# Substitutions in a minibinder directed at a flavin reductase

The target was a flavin reductase from Chloroflexota.

Target sequence: MSNIPYSTGCFPLHLALLSCGENFHPLGYWTVIGKEPFRFLVSVGLGNYTLKLLRQHNEAALHFFPWNAREWVVRSGYISGRDVSKASRFNLNLVAAEKLQATKLVDGFENAYECVVLSEVKSISVDHAQFALEVVAAHENVPAEKCDPILFFTQKNFINLRGEQWTFKR

Starting minibinder sequence: MSKAAKNIIKQYEKTVEEAKKEGKTNPEVVQAAQEVLNDLIQKYVDAGEVDDEEADKVEEAYREMLYKLQE

In silico complex, binder last:
Amino acid sequence: MSNIPYSTGCFPLHLALLSCGENFHPLGYWTVIGKEPFRFLVSVGLGNYTLKLLRQHNEAALHFFPWNAREWVVRSGYISGRDVSKASRFNLNLVAAEKLQATKLVDGFENAYECVVLSEVKSISVDHAQFALEVVAAHENVPAEKCDPILFFTQKNFINLRGEQWTFKR
Amino acid sequence: MSKAAKNIIKQYEKTVEEAKKEGKTNPEVVQAAQEVLNDLIQKYVDAGEVDDEEADKVEEAYREMLYKLQE
């Protein structure tokens, strides 16, 4: 039985930013998997430097940024944090986490959730690794109905709730 | 396709071959190849040797390779 080709008919996706240590990258493949306790599942590409940091630190922070941050949020996924400080590259402030030991928050978010890794879940994916995360602190600066999310759909295309569209170019 | 773009493809294909010969699992093969792809694309784009359109074509070729690995 051949695989059905990947397509984006299931988009748009609410774009998050995942940080671990001082590194961060945009993340489209995430979801809530429990309310009590509050838990996420995240899916990270196997070639992403964040994967090594997740396995090393067993913690992460999931952030949600407003539309006007889209350029640096998306661009951060096209730069590896292995050899560069993304915070310096994008002139961003890293702020101390409340509960996490090694992981910083990236200032400017509407909402952010500090998490510990419960497990790297068994994956049937050949190109991503999956992590179950439990929220240990929440930073909610903007009520959900007032958020200005970055919505990712197909290729390098993004839209906001007002219907404004933007195409990322490296 | 430029020389730089073709070189990226050669390098991740070589990485796949070497990882398979070492007996690595499919996820280990993919992880190694994806790391090479990501690193080289960033390097050549930063150097101005690969533009955005070529980088996209290299990524598309890589996804085709992954599709074939899942046979």

All structures and binding effects described here were computed, and none was measured by experiment.

## Gln34 to Met

Changing Gln34 to Met yielded a binder predicted to grip the target far less firmly than the starting design, which remained the working design. In the binder's second helix, Gln34 had rested against the target's loop residue Gly47. The variant could not be placed reliably on the target, so any explanation is tentative, but a nonpolar side chain may be poorly suited to the exposed backbone around a glycine.

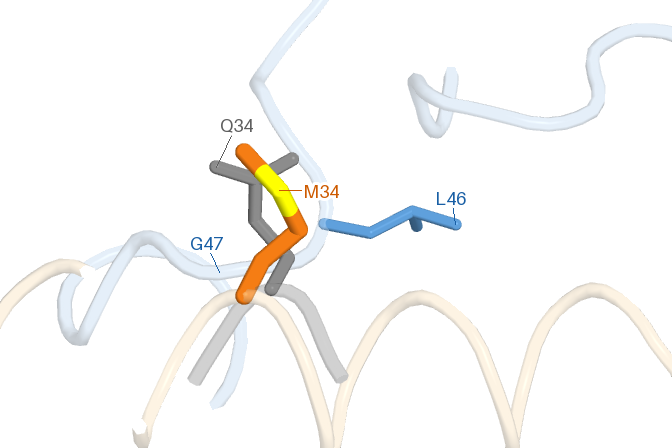
Binder Gln34 to Met near target Leu46 and Gly47, with the old side chain in gray, the new one in orange and target residues in blue. These views use one predicted model apiece and draw its polar contacts as dashes; the discussion ignores those that don't recur across predictions.

## Asp56 to Tyr

Replacing Asp56 with Tyr sharply reduced predicted binding, and the substitution was discarded. From the third helix, Asp56 had formed salt bridges with the target's Lys156 and Arg170. No dependable bound arrangement emerged with tyrosine, suggesting that a bulky, neutral ring could not stand in for a compact carboxylate.

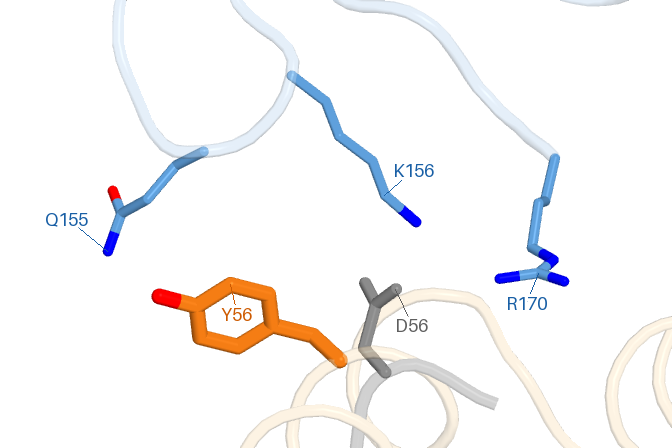
Binder Asp56 to Tyr, with target Gln155, Lys156 and Arg170.

## Pro27 to Arg

With Pro27 changed to Arg, the binder was expected to bind more avidly, and this variant became the working design. Proline, in the second helix, had only grazed the target's Leu46. Arginine lay against Leu46 and Val126 and hydrogen-bonded to the backbone of Ser125 and His128. Its long stem and polar tip apparently gained enough to outweigh the nearby positive charge of the target's Arg55.

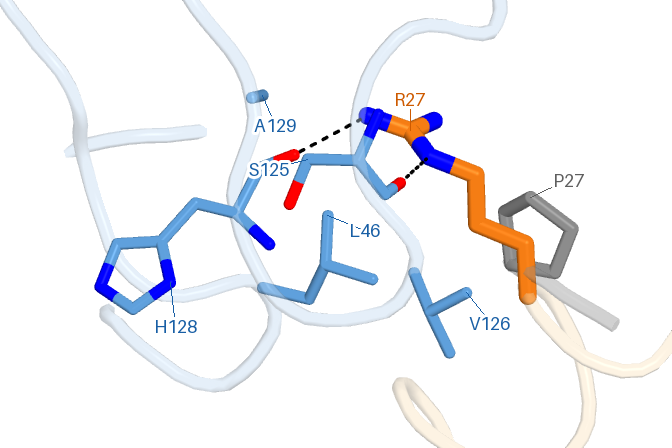
Binder Pro27 to Arg, with target Leu46, Ser125, Val126, His128 and Ala129.

## Glu59 to Ala

Predicted binding worsened when Glu59 was changed to Ala, so glutamate was retained. This third-helix residue had formed a salt bridge with the target's Arg170, whereas alanine made no lasting contact. The ion pair therefore seemed to contribute, even though other acidic binder residues engaged the same arginine.

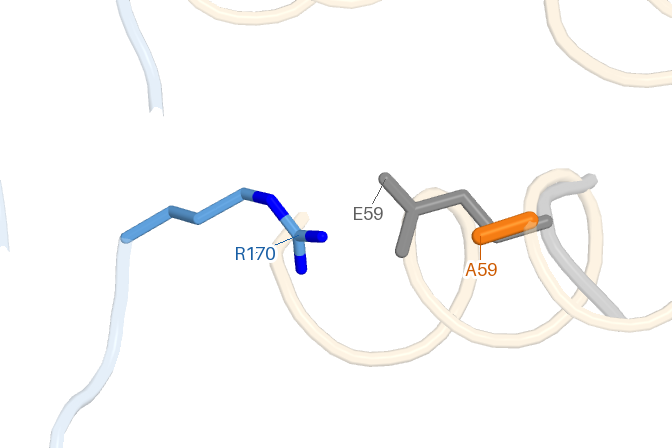
Binder Glu59 to Ala beside target Arg170.

## Val45 to Ala

Computed binding strength for the Val45 to Ala variant was lower than for the working design, and it was set aside. Valine, in the second helix, had just brushed the target's Arg170, and alanine lost that touch. Although binder Val30 gained contact with target Val126, binder Asp52 lost its salt bridges to Lys156 and Arg170. Valine may thus have helped to hold this charged cluster in position.

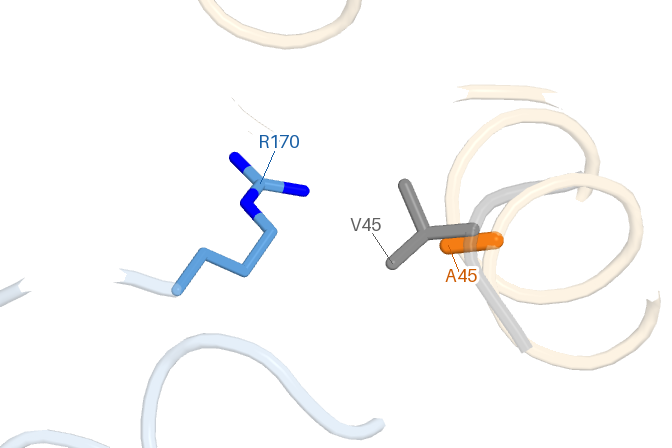
Binder Val45 to Ala beside target Arg170.

## Asp46 to Glu

Substituting Glu for Asp46 raised the predicted affinity, and the change was carried forward alongside Arg27. Aspartate, in the second helix, had scarcely reached Arg89 on a target helix, while glutamate formed a salt bridge with it. Because the charge was unchanged, the gain probably came from the reach of an extra methylene group.

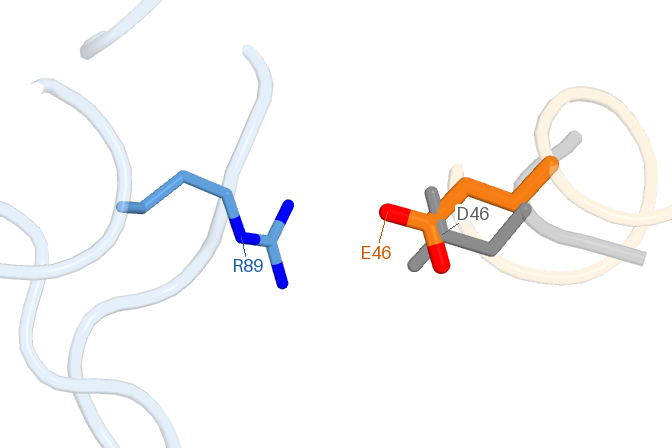
Binder Asp46 to Glu beside target Arg89.

## Asp56 to Glu

Changing Asp56 to Glu produced a binder predicted to hold the target much less firmly than the working design, so aspartate stayed. Glutamate lay against the target's Lys156 and kept that salt bridge, but no longer paired with Arg170. Binder Arg27 also lost a hydrogen bond that it made to target Ser123 in the working design. Together with the tyrosine variant, this suggested that the site required a short side chain as well as a negative charge.

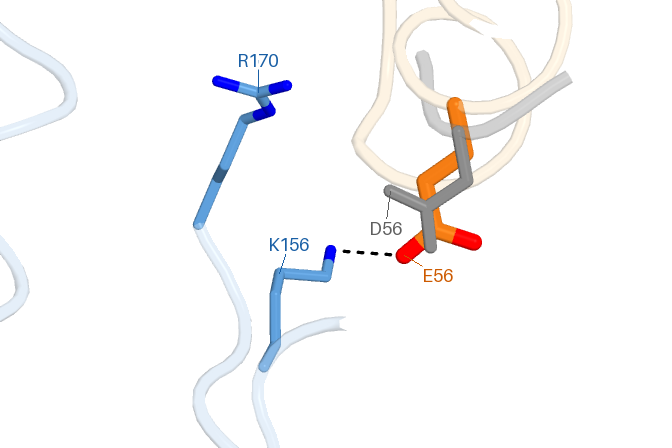
Binder Asp56 to Glu, with target Lys156 and Arg170.

## Tyr67 to Arg

Replacing Tyr67 with Arg did not appreciably alter predicted binding, and tyrosine was kept. From the third helix, tyrosine had touched Asn3 near the target's amino terminus, whereas arginine touched Pro5. One peripheral contact appeared to have been traded for another of similar value.

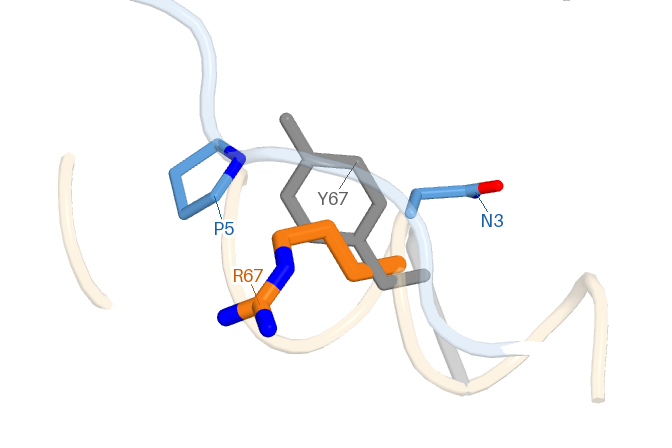
Binder Tyr67 to Arg, with target Asn3 and Pro5.

## Gln31 to Trp

With Gln31 changed to Trp, the binder was expected to bind less avidly, and the working design stood. Glutamine, in the second helix, had rested on the target's Leu46. Tryptophan preserved that contact and also reached Arg55. The contacts did not explain the decline, although the large ring may have been awkward to accommodate.

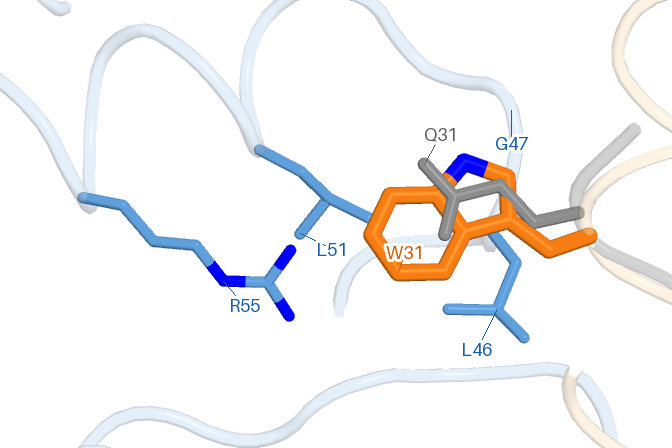
Binder Gln31 to Trp, with target Leu46, Gly47, Leu51 and Arg55.

## Asp52 to Gln

Predicted binding worsened greatly when Asp52 was changed to Gln, and the variant was dropped. Asp52, in the third helix, had formed salt bridges with the target's Lys156 and Arg170, nestled against Lys169 and Arg170, and hydrogen-bonded to the Arg170 backbone. With the longer, neutral glutamine, the binder's placement became uncertain. The aspartate probably anchored the binder at the target's basic carboxyl terminus.

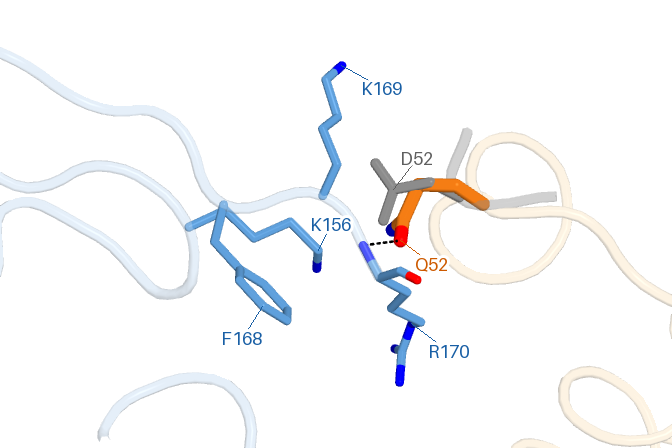
Binder Asp52 to Gln, with target Lys156, Phe168, Lys169 and Arg170.

## Arg27 to Ile

Modelled binding strength for the Arg27 to Ile variant fell below that of the working design, so arginine remained. Isoleucine still met the target's Leu46 but gave up the hydrogen bonds to Ser123 and to the Ser125 and His128 backbone. Binder Leu66 gained contact with target Val126, while binder Val30 lost contact with Asp127. Like proline, isoleucine has no side-chain donors, which supported the inference that arginine's advantage lay in hydrogen bonding.

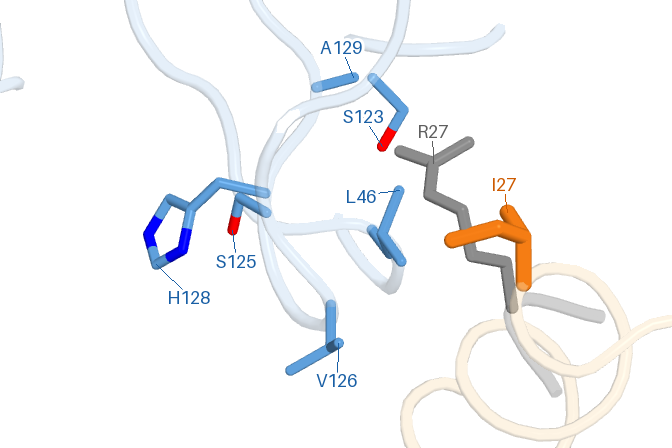
Binder Arg27 to Ile, with target Leu46, Ser123, Ser125, Val126, His128 and Ala129.

## Gln34 to Arg

Substituting Arg for Gln34 left the predicted affinity roughly flat, and the change was not adopted. Arginine kept the contact with the target's Gly47 and extended to Leu46, but binder Glu59 lost its salt bridge to Arg170. These effects may have offset one another. Arginine shares a polar tip with glutamine, which could explain why it was tolerated where methionine was not.

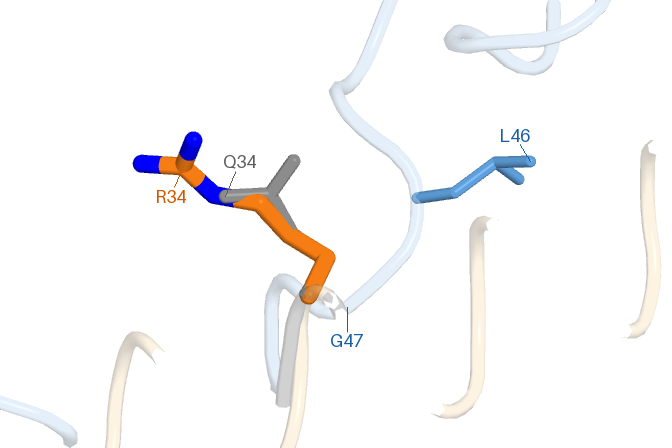
Binder Gln34 to Arg, with target Leu46 and Gly47.

## Leu66 to Gln

Changing Leu66 to Gln yielded a binder predicted to grip the target about as firmly as the working design, which kept its leucine. This third-helix residue had only skimmed the target's Asp127, whereas glutamine hydrogen-bonded to it. Binder Gln34 also exchanged its packing against target Gly47 for a hydrogen bond to that residue's backbone. The new bonds may have done little more than replace interactions with water.

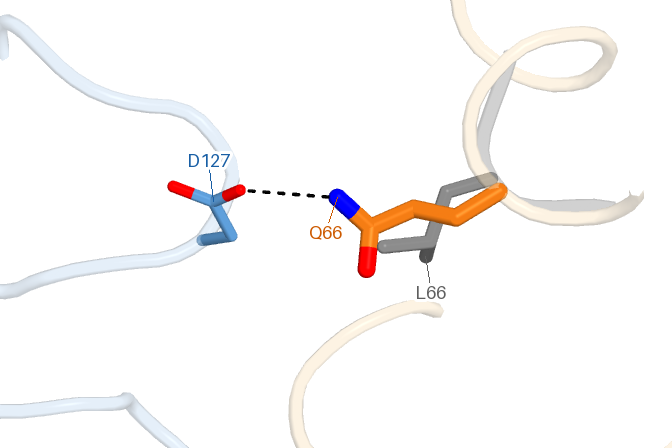
Binder Leu66 to Gln beside target Asp127.

## Asn26 to Leu

Replacing Asn26 with Leu boosted predicted binding, and the variant became the working design. Asparagine, in the second helix, had made no persistent contact, while leucine settled against the target's Val126. Covering this nonpolar loop residue with an aliphatic side chain apparently outweighed the loss of the hydrogen bond between binder Arg27 and target Ser123.

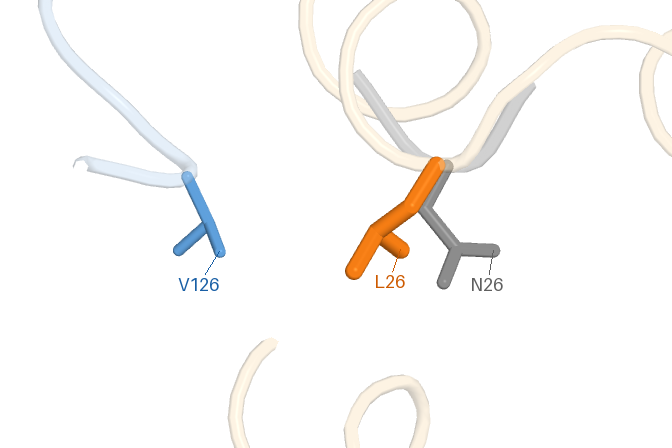
Binder Asn26 to Leu beside target Val126.

## Glu71 to Gln

With Glu71 changed to Gln, the binder was expected to bind much as before, and glutamate was left in place. Neither side chain at the binder's carboxyl terminus engaged the target consistently, so the charge there seemed to matter little.

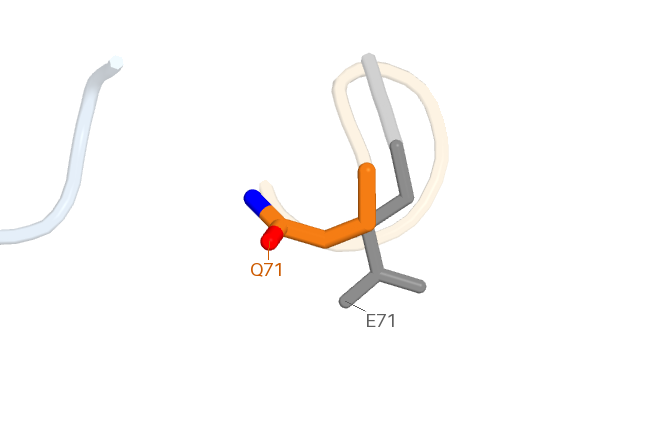
Binder Glu71 to Gln, with no target residue near enough to be drawn.

## Gln34 to Phe

Predicted binding worsened when Gln34 was changed to Phe, and the substitution was not kept. Phenylalanine still lay against the target's Gly47, and binder Arg27 gained contact with target Ser123. However, binder Asn38 lost its hydrogen bond to the Gly47 backbone, possibly because the ring disturbed the local fit. As with methionine, a nonpolar side chain fared worse here than glutamine.

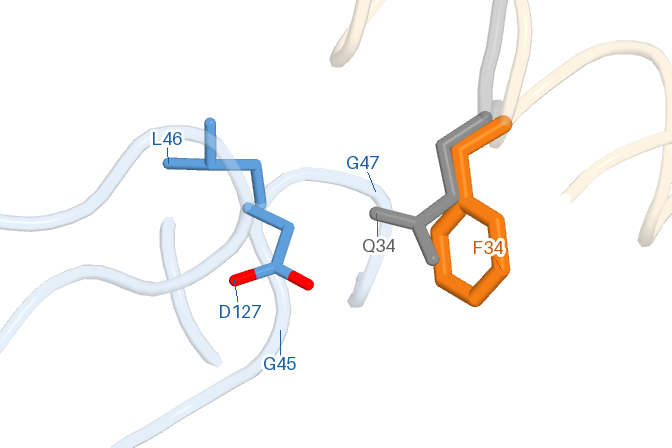
Binder Gln34 to Phe, with target Gly45, Leu46, Gly47 and Asp127.

## The resulting design and the target's preferences

The best design combined Asn26 to Leu, Pro27 to Arg and Asp46 to Glu. It was predicted to bind far better than the starting design, and its interface was modelled with confidence.

Final minibinder sequence: MSKAAKNIIKQYEKTVEEAKKEGKTLREVVQAAQEVLNDLIQKYVEAGEVDDEEADKVEEAYREMLYKLQE

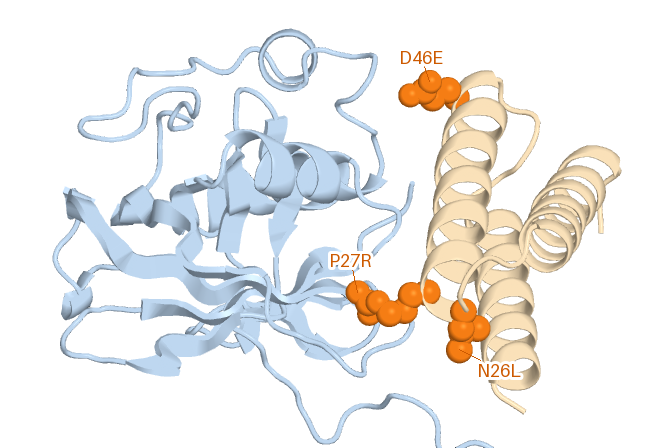
The final complex, with the target in pale blue, the binder in pale orange and side chains that differ from the start as orange spheres.

The predictions favored acidic side chains of the appropriate length opposite the target's basic residues. Binder Asp52 and Asp56 engaged Lys156 and Arg170, and every replacement tried for them was strongly disfavored. Glu59 added to this cluster, and Val45 appeared to support it. Opposite the target's Arg89, the longer glutamate was preferred at binder position 46.

Around the target's Leu46 and Val126, the predictions favored an aliphatic residue at binder position 26 and a long hydrogen-bond donor at position 27, able to reach the Ser125 and His128 backbone. Beside target Gly47, binder position 34 suited a polar-tipped glutamine or arginine. Binder Asn38, Asp39 and Gln42 made polar contacts with target Gly47, Arg82 and Ser80, respectively, but were not varied, and the changes tried at positions 66, 67 and 71 made little difference.

The predictions argued against neutralizing the acidic cluster, lengthening Asp56, trimming Val45, removing the donors of Arg27, or placing tryptophan at position 31 or a nonpolar residue at position 34.